The target was a phage integrase SAM-like domain-containing protein from Bacillaceae.

Target sequence: MQLEETIEEYFYHCMDKGFTPKIMKNKRQEIKQIKEFLQEKRGIRELESISVHDLKAYIRLKQKSGLKLEGIVSMWKIIAAFFSWCEKKEYIKENIAKKWKHQRRLIRF

Starting nanobody, numbered sequentially along its chain: QVQLVESGGGLVQAGGSLRLSCAASGRTFSTLIMAWFRQAPGKEREFVAAVGFAGRTKYADSVKGRFTISRDNAKNTVFLQMNSLKPEDTAVYYCAANDIFKGGFDGGEPDYWGQGTQVTVSS

Modelled complex:
Amino acid sequence: MQLEETIEEYFYHCMDKGFTPKIMKNKRQEIKQIKEFLQEKRGIRELESISVHDLKAYIRLKQKSGLKLEGIVSMWKIIAAFFSWCEKKEYIKENIAKKWKHQRRLIRF
Amino acid sequence: QVQLVESGGGLVQAGGSLRLSCAASGRTFSTLIMAWFRQAPGKEREFVAAVGFAGRTKYADSVKGRFTISRDNAKNTVFLQMNSLKPEDTAVYYCAANDIFKGGFDGGEPDYWGQGTQVTVSS
Repeated sequence: MQLEETIEEYFYHCMDKGFTPKIMKNKRQEIKQIKEFLQEKRGIRELESISVHDLKAYIRLKQKSGLKLEGIVSMWKIIAAFFSWCEKKEYIKENIAKKWKHQRRLIRF
Repeated sequence: QVQLVESGGGLVQAGGSLRLSCAASGRTFSTLIMAWFRQAPGKEREFVAAVGFAGRTKYADSVKGRFTISRDNAKNTVFLQMNSLKPEDTAVYYCAANDIFKGGFDGGEPDYWGQGTQVTVSS
């Protein structure tokens, strides 16, 4: 399943649920950035090709760029919601964002 | 950069049908929402129909039930099937496109426009 197709359906789902324009803007910005990272830096174009290692690499990139812990937590909530929705739709077999339980110490909640 | 080229315009009698095509070409890493707008003489350009990459459609109330938008993602081509045409459908029809991360056309102007194709519906 192509990543962009899934992302577009997710945005329609979010709009149908009545999220505010500000929340939608934040979701669009964060998901755009991770999509660009996956495609340009990891060569990933399909949803099922994304691994825990790719998500971990993205978080480290944002830490290295100077994003503060609070920003990383906010970004992570948006990304995790997308993958949870993908699991509910059965587009992926496992929610790879939940496999990070042991890695969440890097984010320092 | 994306370039949009319309075709299929012309003269048709009221009650008739016409099918417009728009081909997108150029460098694209983005998934496009594709749409048709129209502009009658002396009026502002108005939204007609849009179709997302995943196939979700939206129509202006004035064309619902008469017009059908569709797309071929392999060719980045969008179509507008116009049935039961009325003289008030007379306009220049423009193909337009926007990135899925910019949202729908309600929140801003499309990034890309075609040159337009004339549709004239005679009584």

Every structure and every effect on binding described here was predicted by computation, not measured.

## Round 1: F29V and F53I

The calculation favored F29V with F53I, and both were carried forward. In the binder's CDR2 loop, Phe53 had rested against target Glu5 and made a backbone hydrogen bond to Glu8. Ile53 kept both contacts and also packed against Glu4 and Glu8, suggesting that a compact, branched side chain suited the carbon stems of these glutamates.

Binder Thr31 lost its packing against target Glu4, while in CDR3 Ile100 gained target Glu4 and Ile7, and Phe101 gained target Arg28. Position 29, in CDR1, made no lasting contact before or after, although its contribution was not isolated.

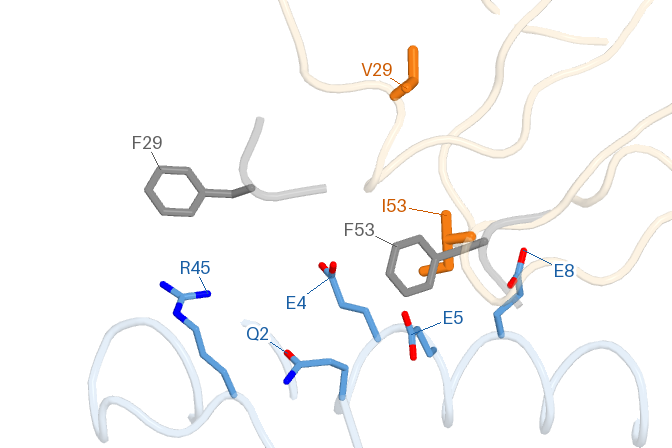
F53I and F29V, with old side chains in gray, new ones in orange, and target residues including Glu4, Glu5 and Glu8 in blue. The close-ups each come from a single predicted structure, whose polar contacts are dashed; the description keeps to bonds found in a majority of the models.

## Round 2: F101D and D106I

F101D with D106I was strongly disfavored. Binder Phe101 had nestled among target Ile7, Phe11, Arg28, Ile31, Lys32 and Lys35, all on helices, while Asp106 only grazed target Met15. The variant could not be placed reliably on the target. A likely reason was the cost of putting a charged aspartate among nonpolar side chains.

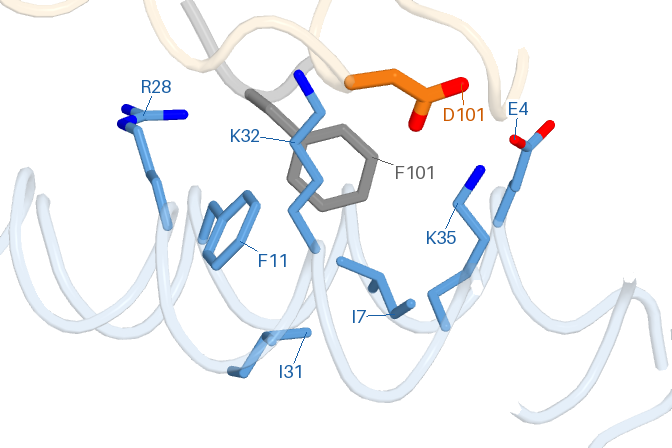
F101D laid onto the earlier pose, near target Ile7, Phe11, Arg28 and Ile31.

## Round 3: F101N and D106N

F101N and D106N, at the same CDR3 positions, were also heavily disfavored. No dependable pose emerged. Asparagine is neutral, so charge alone could not explain both rounds. The loss of the binder's aromatic ring from the patch around target Phe11 offered a common explanation.

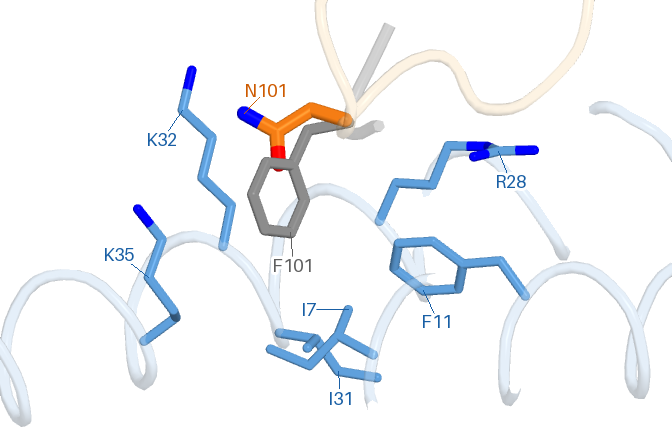
F101N overlaid on the earlier pose, beside target Ile7, Phe11, Ile31 and Lys32.

## Round 4: I53Y and I100K

The calculation came down firmly against I53Y with I100K. Both binder isoleucines had lain along the target helix carrying Glu4 and Glu8, and the variant had no convincing placement. Lysine might seem a natural partner for glutamates, but Ile100 also touched the nonpolar target Ile7. Either the new charge or the bulk of Tyr53 could have been responsible.

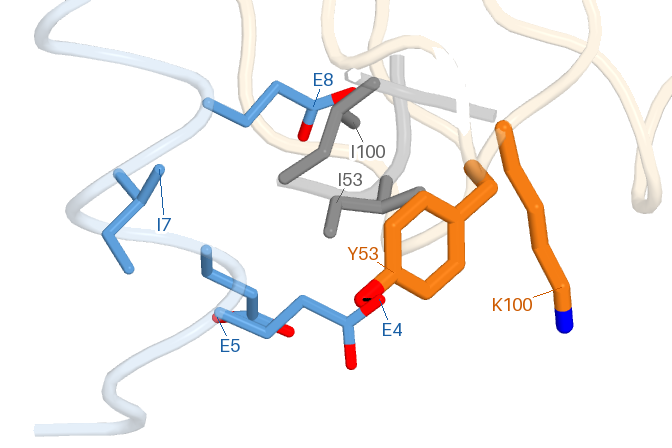
I53Y and I100K with target Glu4, Glu5, Ile7 and Glu8.

## Round 5: F101Y

F101Y, made alone, was strongly favored and became part of the best design so far. Binder Tyr101 kept the ring's contacts with target Ile7, Phe11, Arg28, Ile31 and Lys32, giving up Lys35. Elsewhere, binder Ile33 settled against target Glu8, and salt bridges formed from binder Arg56 to target Glu9 and from binder Asp99 to target Arg28. Binder Ile100 lost its backbone hydrogen bond to Arg28.

Tyrosine adds only a hydroxyl, and no hydrogen bond from it to the target appeared. The benefit may have come from a subtly different seating of the binder that brought other residues into contact.

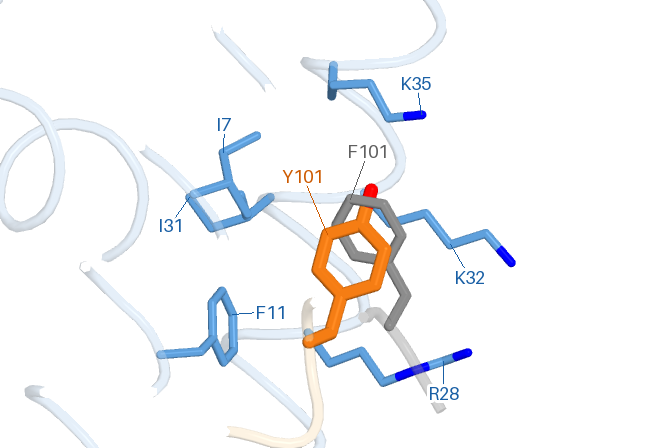
F101Y among target Ile7, Phe11, Arg28, Ile31, Lys32 and Lys35.

## Round 6: G52R and Y101I

Combining G52R with Y101I was sharply disfavored. The model found no trustworthy arrangement of the two proteins. Isoleucine probably could not cover the patch spanned by the binder's Tyr101 ring, and arginine may have crowded CDR2, where Gly52 had just brushed target Glu8 and Tyr12.

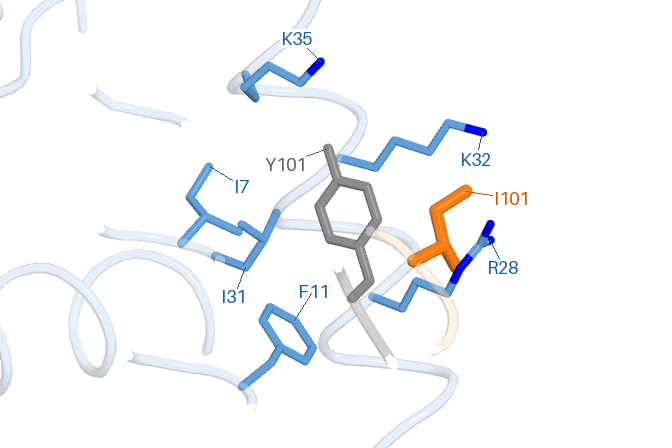
Y101I laid onto the earlier pose, near target Ile7, Phe11, Arg28 and Ile31.

## Round 7: T31S and G52A

T31S and G52A were disfavored by a wide margin. Locally, little changed: binder residue 31 still skimmed target Glu4, and residue 52 still skimmed target Glu8 and Tyr12. However, both salt bridges from round 5 disappeared, along with binder Ile33's packing on Glu8. Binder Ile100 gained target Phe11 and recovered its backbone bond to Arg28, and Tyr101 returned to target Lys35. This resembled the older seating, perhaps because even a methyl group at position 52 nudged the binder aside.

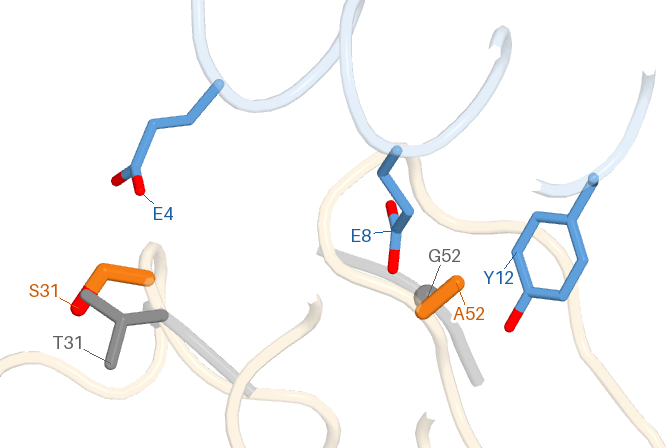
G52A and T31S with target Glu4, Glu8 and Tyr12.

## Round 8: I100R and G107P

The calculation strongly disfavored I100R with G107P. Binder Ile100 had packed against target Glu4, Ile7 and Glu8, and Gly107 had lightly touched target Met15; the variant had no reliable pose. As in round 4, a long, positive side chain seemed ill suited to position 100, though proline could also have distorted CDR3.

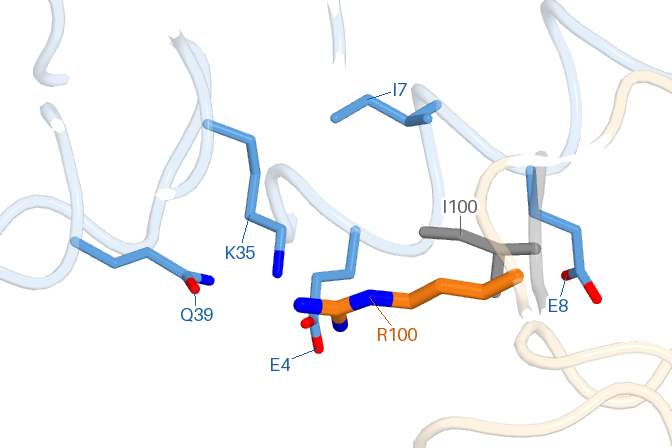
I100R overlaid on the earlier pose, with target Glu4, Ile7, Glu8, Lys35 and Gln39.

## Round 9: Y101H

On its own, Y101H was heavily disfavored. No credible complex was predicted, and here binder position 101 alone was responsible. Histidine is aromatic, but smaller and more polar than tyrosine, and probably matched target Ile7, Phe11 and Ile31 poorly.

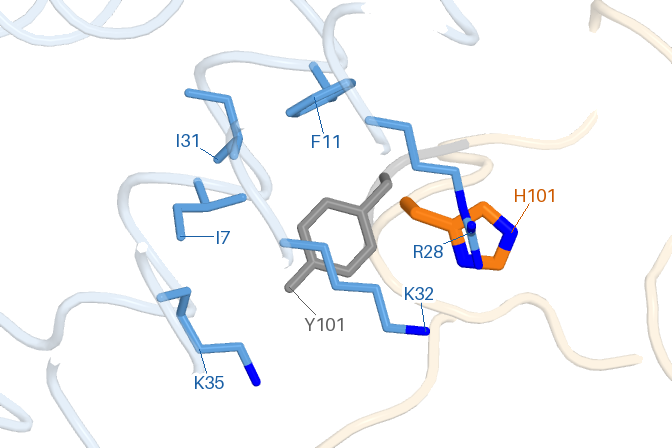
Y101H laid onto the earlier pose, beside target Ile7, Phe11, Ile31 and Lys32.

## Round 10: G103W

G103W was strongly disfavored as well. In CDR3, Gly103 had grazed target Phe11, Tyr12 and Met15, yet the much larger tryptophan found no stable contact. The binder lost Ile33's packing on target Glu8, Ile100's on Glu4, and Asp99's bridge to Arg28. New contacts, including a hydrogen bond from Tyr101 to target Glu4, did not compensate. The loop may have depended on glycine's small size or flexibility.

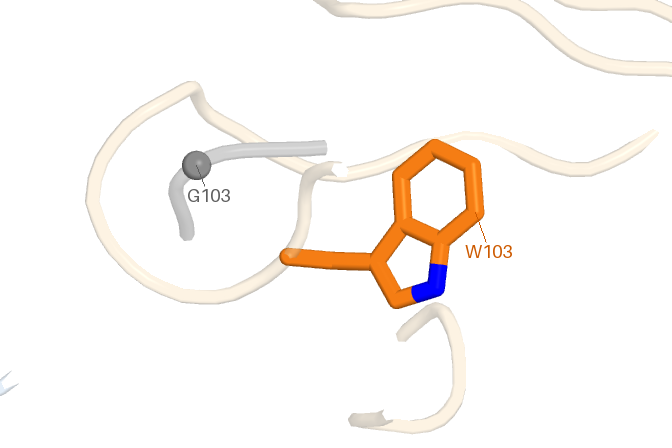
G103W with the old binder laid onto the new pose and no target residue close enough to draw.

## Round 11: I100F

The calculation disfavored I100F by a large margin. Binder Phe100 touched the same target Glu4, Ile7 and Glu8 as isoleucine had, but its neighbors changed partners. Tyr101 lost its packing on target Phe11 and Arg28, and Asp99 lost its salt bridge. In exchange, binder Tyr101 and Lys102 made backbone hydrogen bonds to Arg28, and Tyr101 hydrogen-bonded to target Lys35. The larger ring apparently displaced interactions worth more than these new bonds.

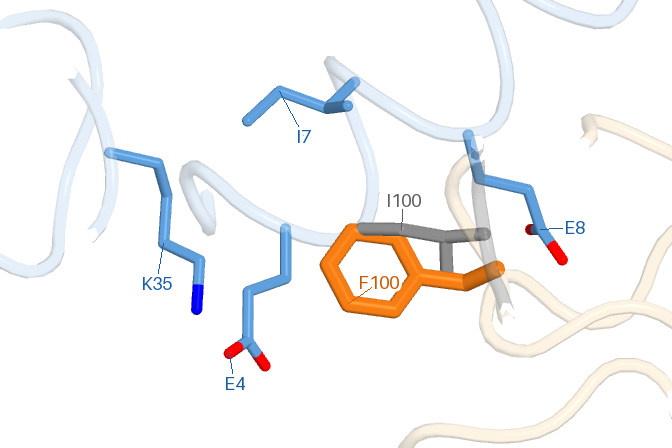
I100F with target Glu4, Ile7, Glu8 and Lys35.

## Round 12: I33L and G52E

Together, I33L and G52E were sharply disfavored. Binder Ile33 had leaned on target Glu8, with Gly52 close by, and the variant's placement was uncertain. A glutamate at position 52 would plausibly add both crowding and repulsion from Glu8, but the effect of Leu33 could not be separated.

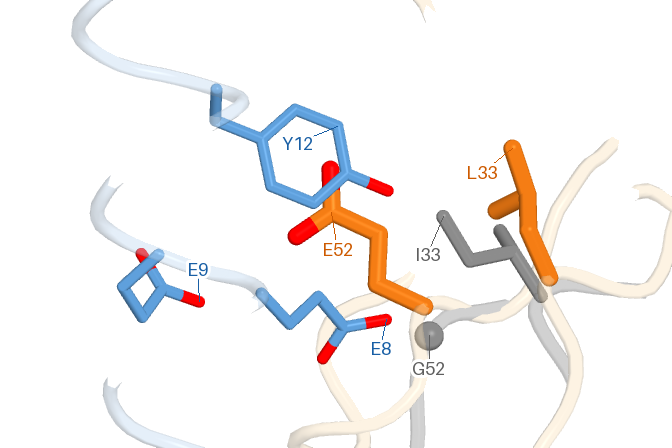
I33L and G52E overlaid on the earlier pose, with target Glu8, Glu9 and Tyr12.

## Round 13: I53V

I53V was disfavored, though less severely. Binder Val53 kept target Glu5 and Glu8, including the backbone hydrogen bond, but no longer reached Glu4. At target Arg28, packing by binder Lys102 replaced the Asp99 salt bridge. Isoleucine's one extra carbon seemed to help it span this stretch of helix.

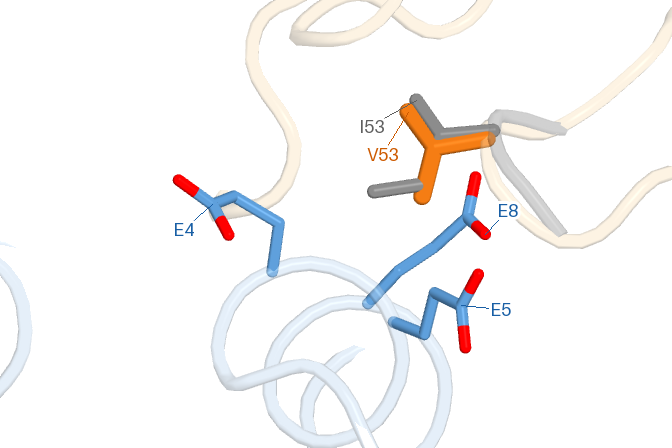
I53V beside target Glu4, Glu5 and Glu8.

## Round 14: I33T and K102R

I33T with K102R was favored, and both mutations joined the best design so far. Where binder Ile33 had simply packed against target Glu8, Thr33 made a hydrogen bond, a natural pairing of hydroxyl and carboxylate. Binder Lys102 had grazed target Met15, whereas Arg102 lay near the likewise positive target Arg28. The hydrogen bond was the easier explanation for the gain, but neither mutation was tried alone.

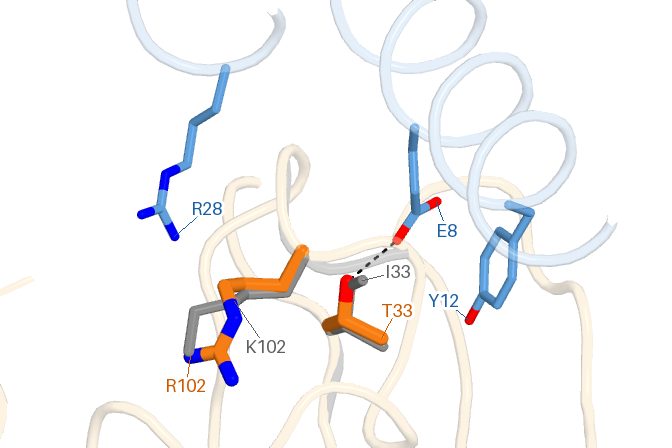
I33T and K102R with target Glu8, Tyr12 and Arg28.

## Round 15: I53W and Y101F

The calculation heavily disfavored I53W with Y101F. It produced no dependable pose. Restoring binder Phe101 undid the mutation from round 5, but earlier designs had docked with that residue. Tryptophan may therefore have added to the damage by being too bulky for Ile53's place against target Glu4, Glu5 and Glu8.

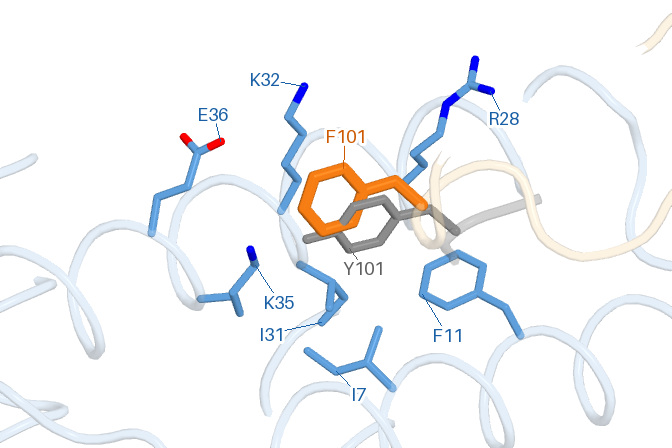
Y101F laid onto the earlier pose, near target Ile7, Phe11, Arg28 and Ile31.

## Round 16: T33K and A54N

T33K and A54N were strongly disfavored as a pair. Binder Thr33 had hydrogen-bonded to target Glu8, and Ala54 had rested on target Glu5. The variant could not be positioned with confidence, even though lysine offered a complementary charge. Both positions may have had too little room for longer side chains.

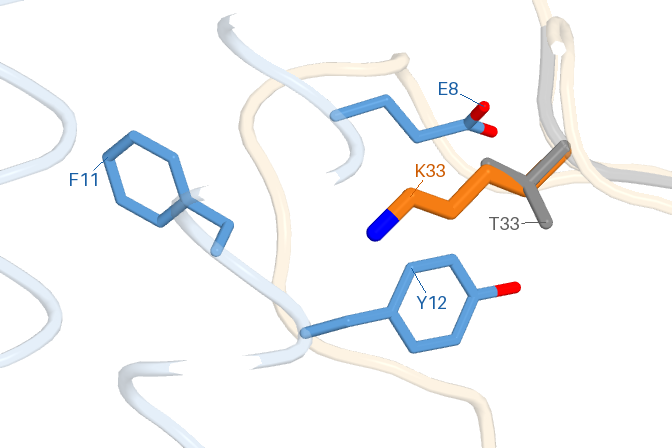
T33K overlaid on the earlier pose, with target Glu8, Phe11 and Tyr12.

## Round 17: Y101W

The single mutation Y101W was disfavored by a wide margin. Binder Trp101 still lay against target Phe11, Arg28 and Lys32, but lost Ile7 and Ile31. The double ring probably could not settle far enough into the site to meet those isoleucines, so a larger side chain reached less of the patch.

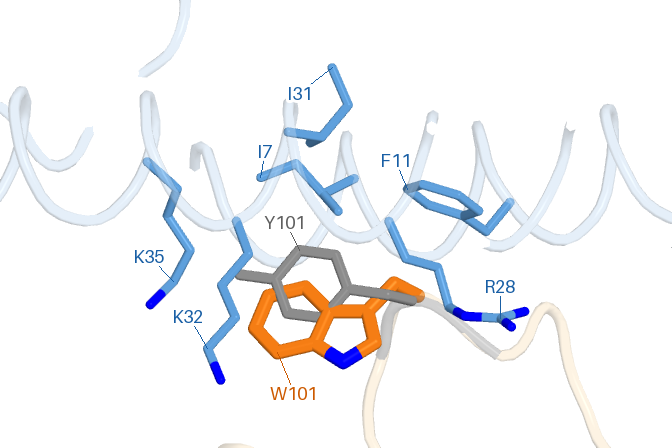
Y101W among target Ile7, Phe11, Arg28, Ile31, Lys32 and Lys35.

## Round 18: Y101I and G104D

Paired this time with G104D, Y101I was again strongly disfavored. As in round 6, no reliable complex emerged, which pointed to the missing ring at binder position 101. Replacing the flexible Gly104, which had brushed target Tyr12, with a charged residue may have contributed.

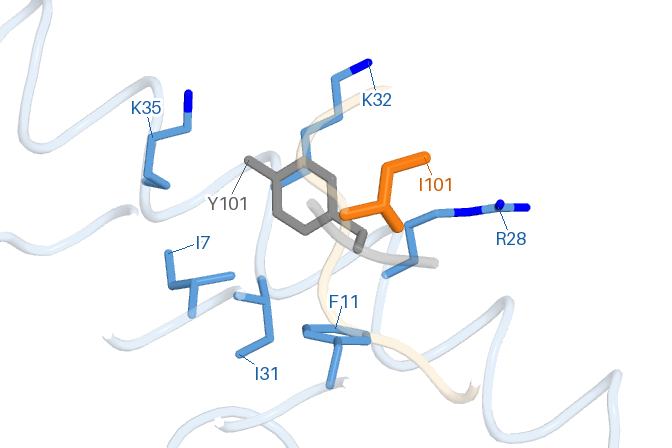
Y101I overlaid on the earlier pose, beside target Ile7, Phe11, Ile31 and Lys32.

## Round 19: D99Y and I100L

The calculation sharply disfavored D99Y with I100L. By this stage binder Asp99 only grazed target Arg28, while Ile100 still packed against target Glu4, Ile7 and Glu8. Without a trustworthy pose for the variant, the contacts could not show whether lost charge, added bulk or leucine's different branching mattered most.

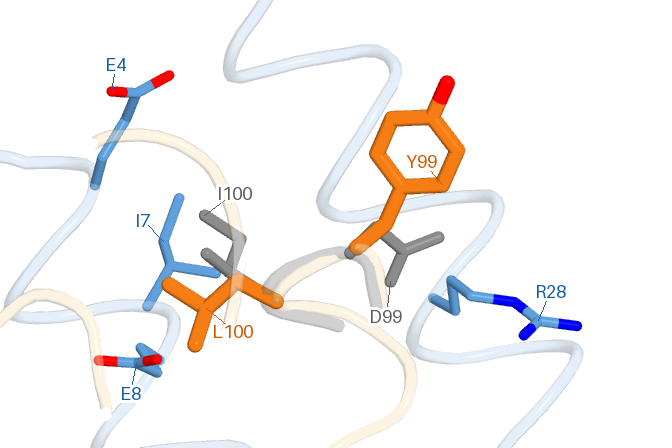
I100L and D99Y laid onto the earlier pose, with target Glu4, Ile7, Glu8 and Arg28.

## The final design

The best design overall came from round 14 and carried F29V, I33T, F53I, F101Y and K102R. It was strongly favored over the starting nanobody, and its interface was predicted with confidence.

Final sequence: QVQLVESGGGLVQAGGSLRLSCAASGRTVSTLTMAWFRQAPGKEREFVAAVGIAGRTKYADSVKGRFTISRDNAKNTVFLQMNSLKPEDTAVYYCAANDIYRGGFDGGEPDYWGQGTQVTVSS

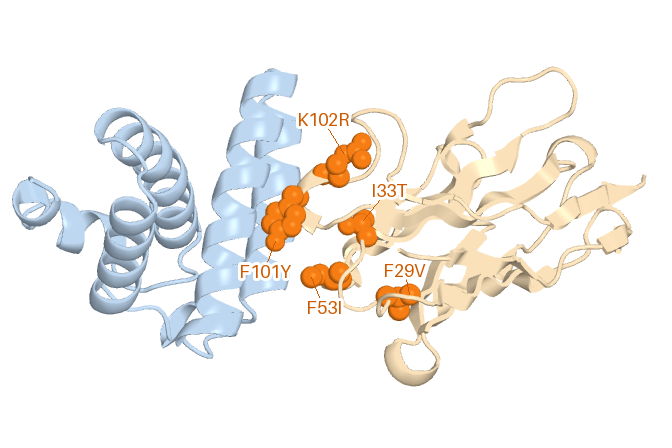
The final complex, with the target in pale blue, the binder in pale orange, and side chains that differ from the start as orange spheres.

## What this target wants from a binder

Above all, the predictions favored tyrosine at binder position 101, lying against target Ile7, Phe11 and Ile31 and flanked by Arg28 and Lys32. Phenylalanine and tryptophan occupied the site far less favorably, and no variant with histidine, isoleucine, asparagine or aspartate there docked reliably.

Along the target's acidic helix, the predictions favored isoleucine at binder positions 53 and 100, which together covered target Glu4, Glu5, Ile7 and Glu8. Valine appeared too short at 53 and phenylalanine too large at 100. Around this core, the preferred binder had Thr33 hydrogen-bonding to target Glu8, a small Ala54 against target Glu5, and Arg56 pairing with target Glu9 while resting on Tyr12.

The predictions argued against replacing binder Gly52 or Gly103, putting large rings at 53, or placing positive charges at 33 or 100 simply because the target is acidic nearby, although much of that evidence came from paired mutations. On this surface they favored side chains of closely fitting size and shape over added bulk or charge.